Side-chain replacements in a minibinder against the acetylase RimI

The target is ribosomal protein S18 acetylase RimI from Bacillales: MRIREYQSTDEKGWLRCRVLSFLDTAYYDNVLTQKETYENPSIELVTIEDGMVVGLIDIEYEQEERTVCSQGVGLGGMIWHIAVHPDYGRQGIGSELLFAAEEVAKRKGLNRLEAWTRNDEWVNNWYEKNNFHKIDSYLHVYMEGSQELKDSLKSEIPSLYPVQAFAHYTGKEKDSIKEQ

The starting design is a 70-residue minibinder: HELTEEEVKEIKKEAKEKFTKVAKEKGRKAVGVGVEDNKLYVVMSESPTLDEKRFELDRKHFERNGPFYF

Here is the predicted structure of the unmutated complex.
Amino acid sequence: MRIREYQSTDEKGWLRCRVLSFLDTAYYDNVLTQKETYENPSIELVTIEDGMVVGLIDIEYEQEERTVCSQGVGLGGMIWHIAVHPDYGRQGIGSELLFAAEEVAKRKGLNRLEAWTRNDEWVNNWYEKNNFHKIDSYLHVYMEGSQELKDSLKSEIPSLYPVQAFAHYTGKEKDSIKEQ
Amino acid sequence: HELTEEEVKEIKKEAKEKFTKVAKEKGRKAVGVGVEDNKLYVVMSESPTLDEKRFELDRKHFERNGPFYF
């Protein structure tokens, strides 16, 4: 397995890897039609196996505090996408990508990575195993439609989507805690 | 049709009233409400405060990953 920087020629493989990773999840129809680009600098890595993208991680990172991330001390990177090709699961690809991205983030002067993800037991356990710590938990409600929006507000039971926010501090713990 | 400024104000007021009650029932401490492009977003956080940056990040995550991804 080989980790390298994303290149524009990877776009098709990147999109396929991401959509395939979601097939057996609640996100089975979350499909991007093009690779994202970011307003701030980014760390974009891929894992290549058998000539194809089998893992991906995208991090947008700050040049000024709180321009991309939630915590207010130091410069952070936000993990926007992380996915592993389902045929290559259980080989540590996700953790290896995260470690490689963390090393790049340290060289960029970032003191943390943040991730905002669904509040799901196995997802939470994976982030915690990789040294991420809970920084917030919240419920999200989303409603759309102009005419039906008022009617939906009168409903007693909207869908509540639990979200878990994590951070992994790469600097000294005392510096991070002291500045919170 | 697009929501007028008055409709947005009314929706935000109703949503704030409703979801402040829901947040209390669910043990959440802070509530943020926003309406953009005929869409209502609500966040009910465990944290005692919810500043505007936290609320903006929730919207960005939602827009980037859709209603099915958190």

The site centers on a target strand that includes Ser137 to Met143, which pairs with the binder's strand 2. On one side, binder helix 1 lies against the target's Leu149, Lys150 and Leu153. On the other, helix 2 meets a largely aromatic surface formed by Trp80, Trp116, Tyr138 and His140. All structures and binding outcomes here come from computation, not experiment. Each step is compared with the reference, the best design up to that point.

1. R54E has a positive predicted effect and becomes the reference. In binder helix 2, Arg54 forms a salt bridge with the target's Asp136. Glu54 gives this up and sits near that like charge, but gains a hydrogen bond to Tyr138 and a salt bridge with Lys178. The binder's Ser45 and Ser47 also reach Lys178. The new partners apparently outweigh the repulsion.

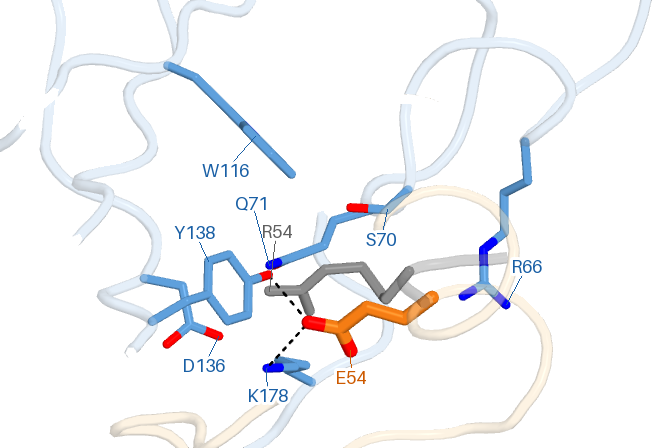
R54E near target Asp136, Tyr138 and Lys178, with the old side chain gray, the new one orange and target residues blue. Dashes in these pictures mark polar contacts in a single prediction; the text goes by what most predictions agree on, which may be fewer bonds.

2. For D58N, the predicted effect is positive, and the replacement is kept. Like the aspartate, Asn58 in helix 2 rests on the target's Trp116 and hydrogen-bonds to His140; it also touches Tyr138. A neutral amide may suit this aromatic pocket better than a charge. The binder's Lys60 gains a salt bridge with target Glu60, while Ser45 and Ser47 lose their hold on Lys178.

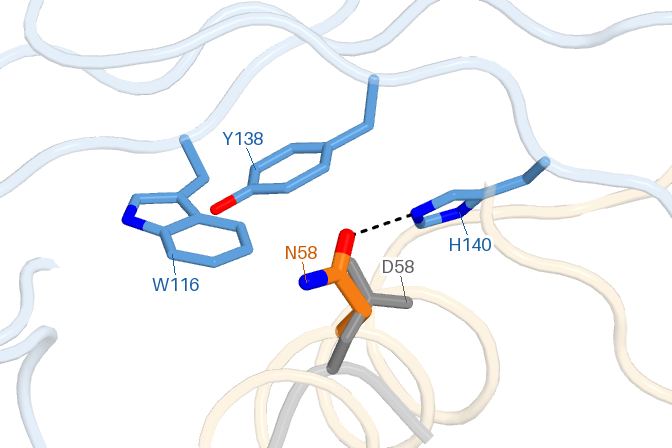
D58N among target Trp116, Tyr138 and His140.

3. E14D and Y41F together have a positive predicted effect, and both enter the reference. Position 14, in helix 1, only grazes the target's Leu153 before and after. In strand 2, losing the hydroxyl shifts the ring's contact from target Tyr142 to His140. That is the more visible change, but neither replacement is tested alone, so neither can take the credit.

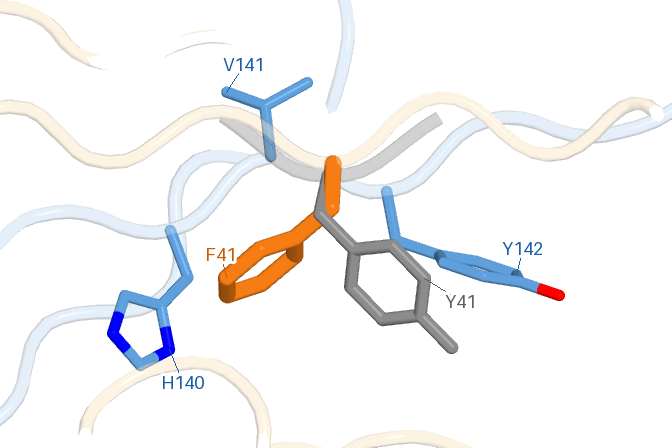
Y41F beside target His140, Val141 and Tyr142.

4. With E46I and N58M, the predicted effect is strongly negative, and both are discarded. In the loop after strand 2, Ile46 keeps the backbone pairing with target Ser137 but loses the glutamate's salt bridge to Lys134. Met58 touches the same rings as the asparagine without the hydrogen bond to His140. Either lost polar contact, or both, could explain the decline.

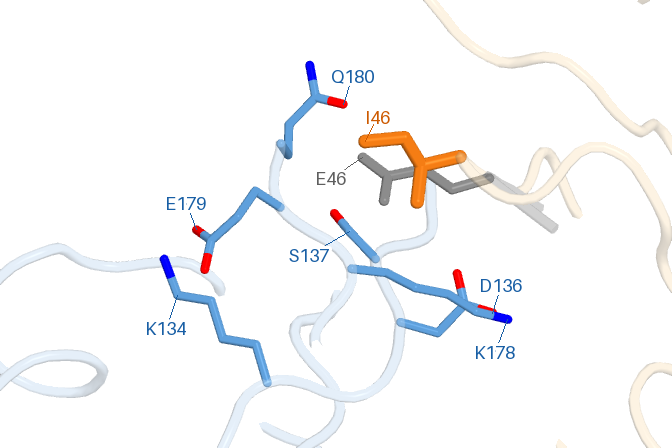
E46I near target Lys134, Ser137 and Gln180.

5. R64H is neutral in its predicted effect, leaving the reference in place. Arg64 in helix 2 forms salt bridges with the target's Glu36 and Glu60 and lies against Tyr38 and Trp80. His64 retains Trp80 and hydrogen-bonds to Glu36. This smaller polar ring seems an adequate substitute even without the salt bridges.

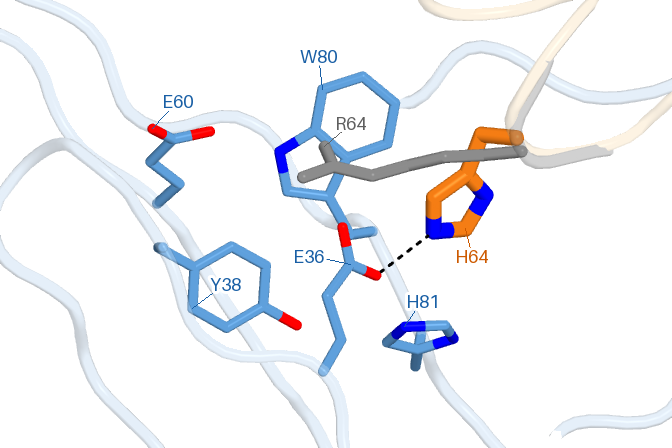
R64H facing target Glu36, Tyr38, Glu60 and Trp80.

6. Y69E leaves predicted binding essentially unchanged and is not kept. Tyr69, in the binder's final loop, merely brushes the target's Arg118, whereas Glu69 lies near the like-charged Glu144. Neither makes a substantial favorable contact, which suggests a peripheral position.

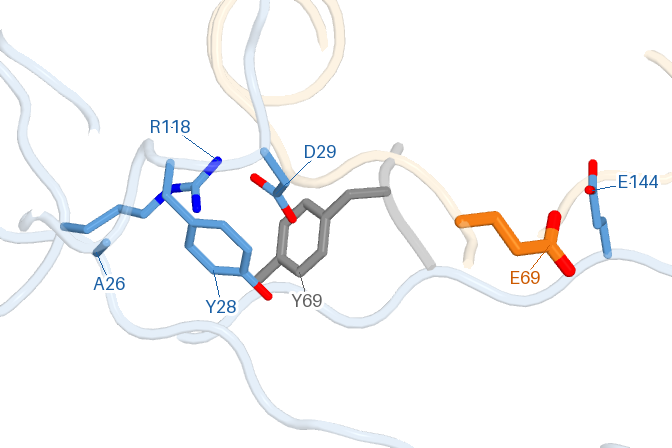
Y69E near target Arg118 and Glu144.

7. The predicted effect of S47H is negligible, so serine stays. Both side chains hydrogen-bond from this binder loop to the target's Asp136. Histidine adds packing against Asp136 and Lys178, but the extra contact brings no evident benefit.

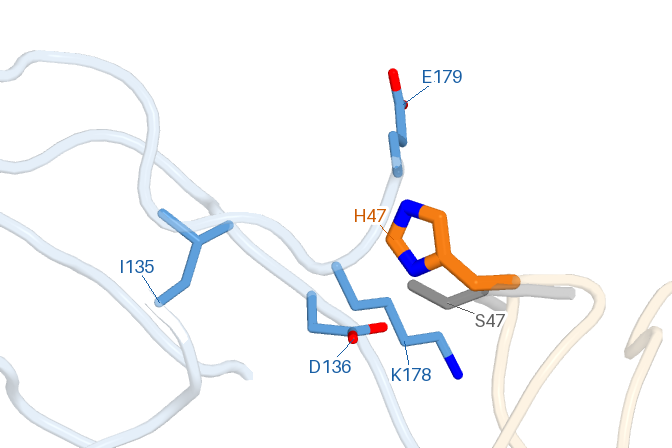
S47H beside target Asp136 and Lys178.

8. E10D makes no appreciable predicted difference and is set aside. Neither acid at this helix 1 position holds a steady contact with the target, so shortening the side chain plausibly costs little.

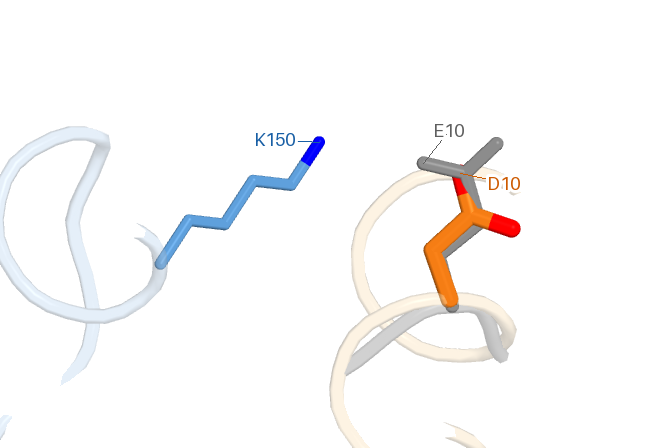
E10D with target Lys150.

9. For K60R, the predicted effect is neutral, and the reference stands. Arginine in helix 2 reproduces the lysine's salt bridge to target Glu60 and its contact with Trp80. Either long, positive side chain appears to serve.

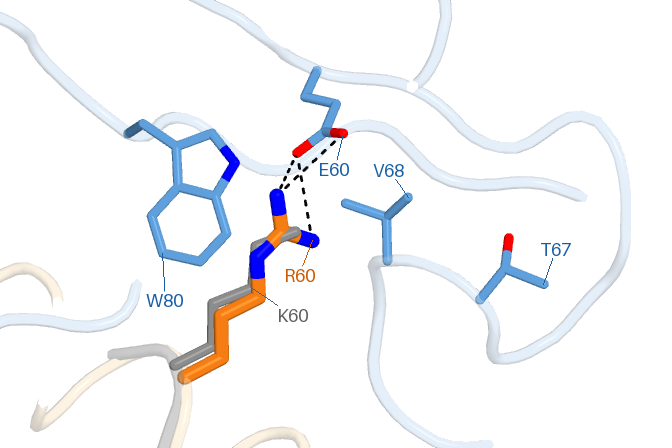
K60R near target Glu60 and Trp80.

10. M44N has a negative predicted effect and is rejected. Both residues in strand 2 pair through the backbone with the target's Leu139 and touch its side chain, so the contacts alone do not explain the loss. A likely reason is that flexible, nonpolar methionine fits against leucine better than a short, polar amide.

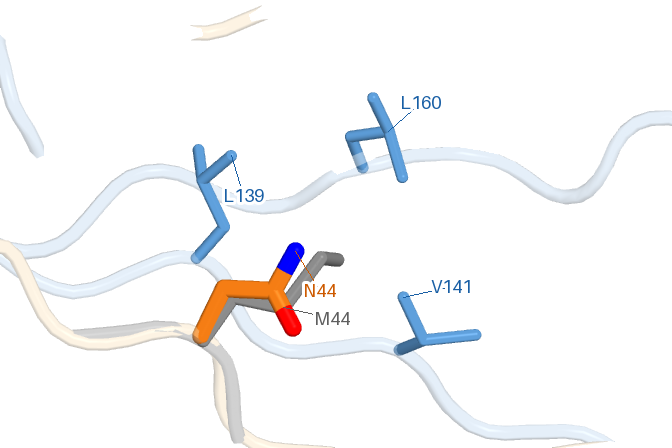
M44N beside target Leu139, Val141 and Leu160.

11. Combining D14W and M44Y gives a strongly negative predicted effect; neither is retained. Trp14 packs against the target's Leu153, but the binder's Ile11 loses Leu149 and Lys150, and its Ala15 loses Leu153. Tyr44 preserves the methionine's contacts with Leu139. The bulky tryptophan may displace helix 1, or the rigid tyrosine may fit poorly, and this step cannot separate the two.

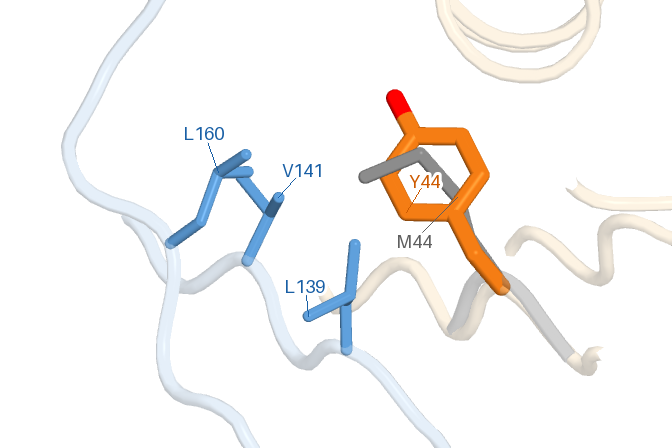
M44Y beside target Leu139, Val141 and Leu160.

12. The predicted effect of V43I with L57Q is negative, and the reference is unchanged. Ile43 in strand 2 contacts the target's Tyr138 and His140, as valine does. In helix 2, Gln57 gains a hydrogen bond to the backbone of target Val68 but loses the leucine's packing on Cys69 and Trp116. A polar group may be ill suited to that patch, although the added bulk at 43 could also contribute.

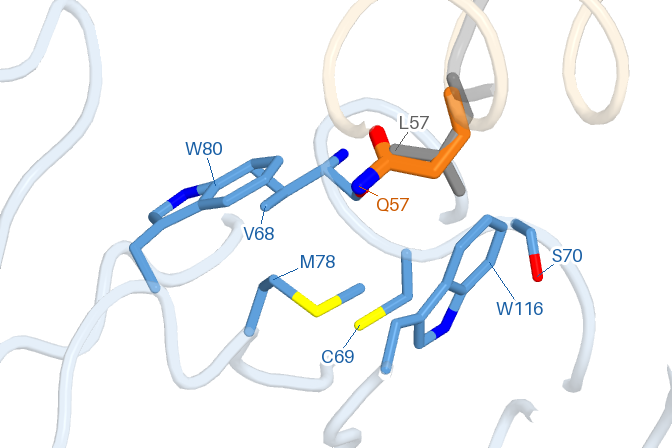
L57Q among target Val68, Cys69, Met78 and Trp116.

13. R28I and E46L together have a negative predicted effect and are dropped. In a binder loop, Ile28 scarcely reaches the target's Leu139, on which the arginine rests. Leu46 keeps the backbone pairing with Ser137 but forfeits the Lys134 salt bridge. The parallel with step 4 suggests that glutamate is useful here, though each case includes a second replacement.

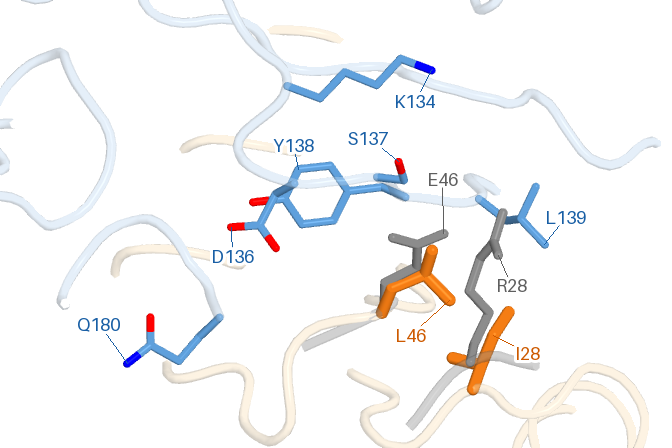
E46L and R28I with target Lys134, Ser137 and Leu139.

14. L40F is predicted to have little effect, and leucine remains. Phe40 in strand 2 preserves backbone pairing and packing with the target's Met143, while exchanging contact with Leu149 for Gly145. Nearby, the binder's Leu3 and Glu7 reach target Gln147, and Ala15 loses Leu153. These gains and losses seem to balance.

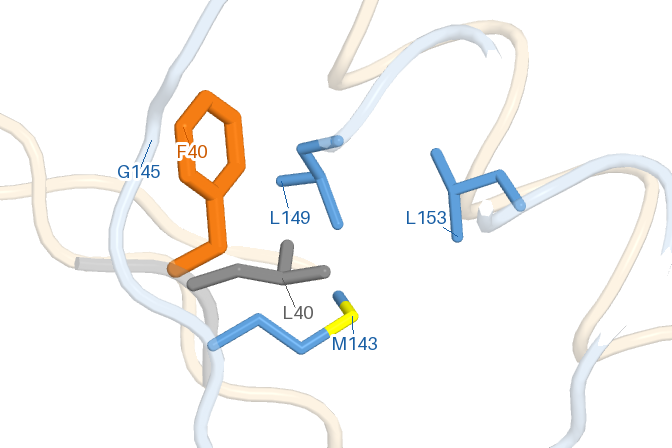
L40F near target Met143, Gly145 and Leu149.

15. With E7A, the predicted effect is neutral, and the replacement is not adopted. Glu7 in helix 1 forms a salt bridge with the target's Lys150, while alanine makes no lasting contact. The pair probably contributes little, as is common for salt bridges exposed to water.

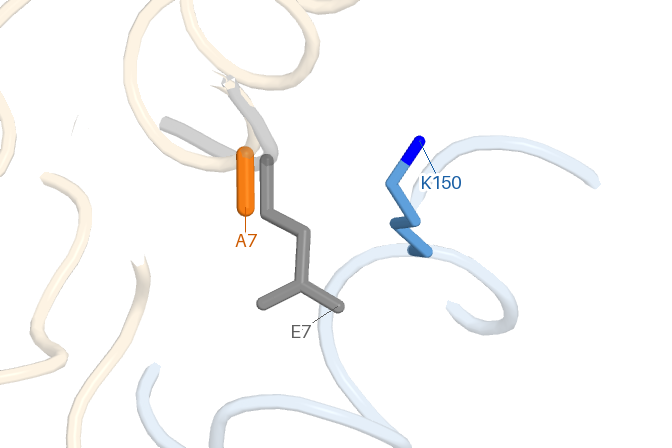
E7A with target Lys150.

The best design is the reference from step 3, carrying E14D, Y41F, R54E and D58N. It is predicted to bind far better than the starting design, with a confidently modelled interface: HELTEEEVKEIKKDAKEKFTKVAKEKGRKAVGVGVEDNKLFVVMSESPTLDEKEFELNRKHFERNGPFYF

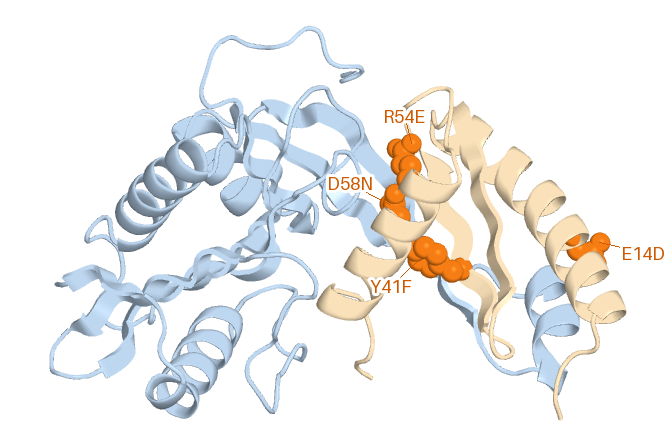
The final complex, with the target pale blue, the binder pale orange and side chains that differ from the start as orange spheres.

For this target, the predictions favor a binder strand that pairs with the target's backbone through positions 40, 42, 44 and 46. Its side chains are mostly nonpolar: leucine or phenylalanine at 40, phenylalanine at 41 in the best design, and methionine at 44 against Leu139. Helix 1 covers the target's Leu149 and Leu153 with Ile11 and Ala15. Helix 2 does best with glutamate at 54, bonded to target Tyr138, and neutral asparagine at 58, bonded to His140. Lysine or arginine at 60 complements the target's Glu60, and arginine or histidine serves at 64. Binder positions 7, 10, 47 and 69 tolerate the changes tried.

The clearest choice to avoid is asparagine at 44. Evidence from paired replacements also argues, less firmly, against nonpolar residues in place of Glu46 or Asn58, glutamine in place of Leu57, and large aromatic rings at 14 or 44.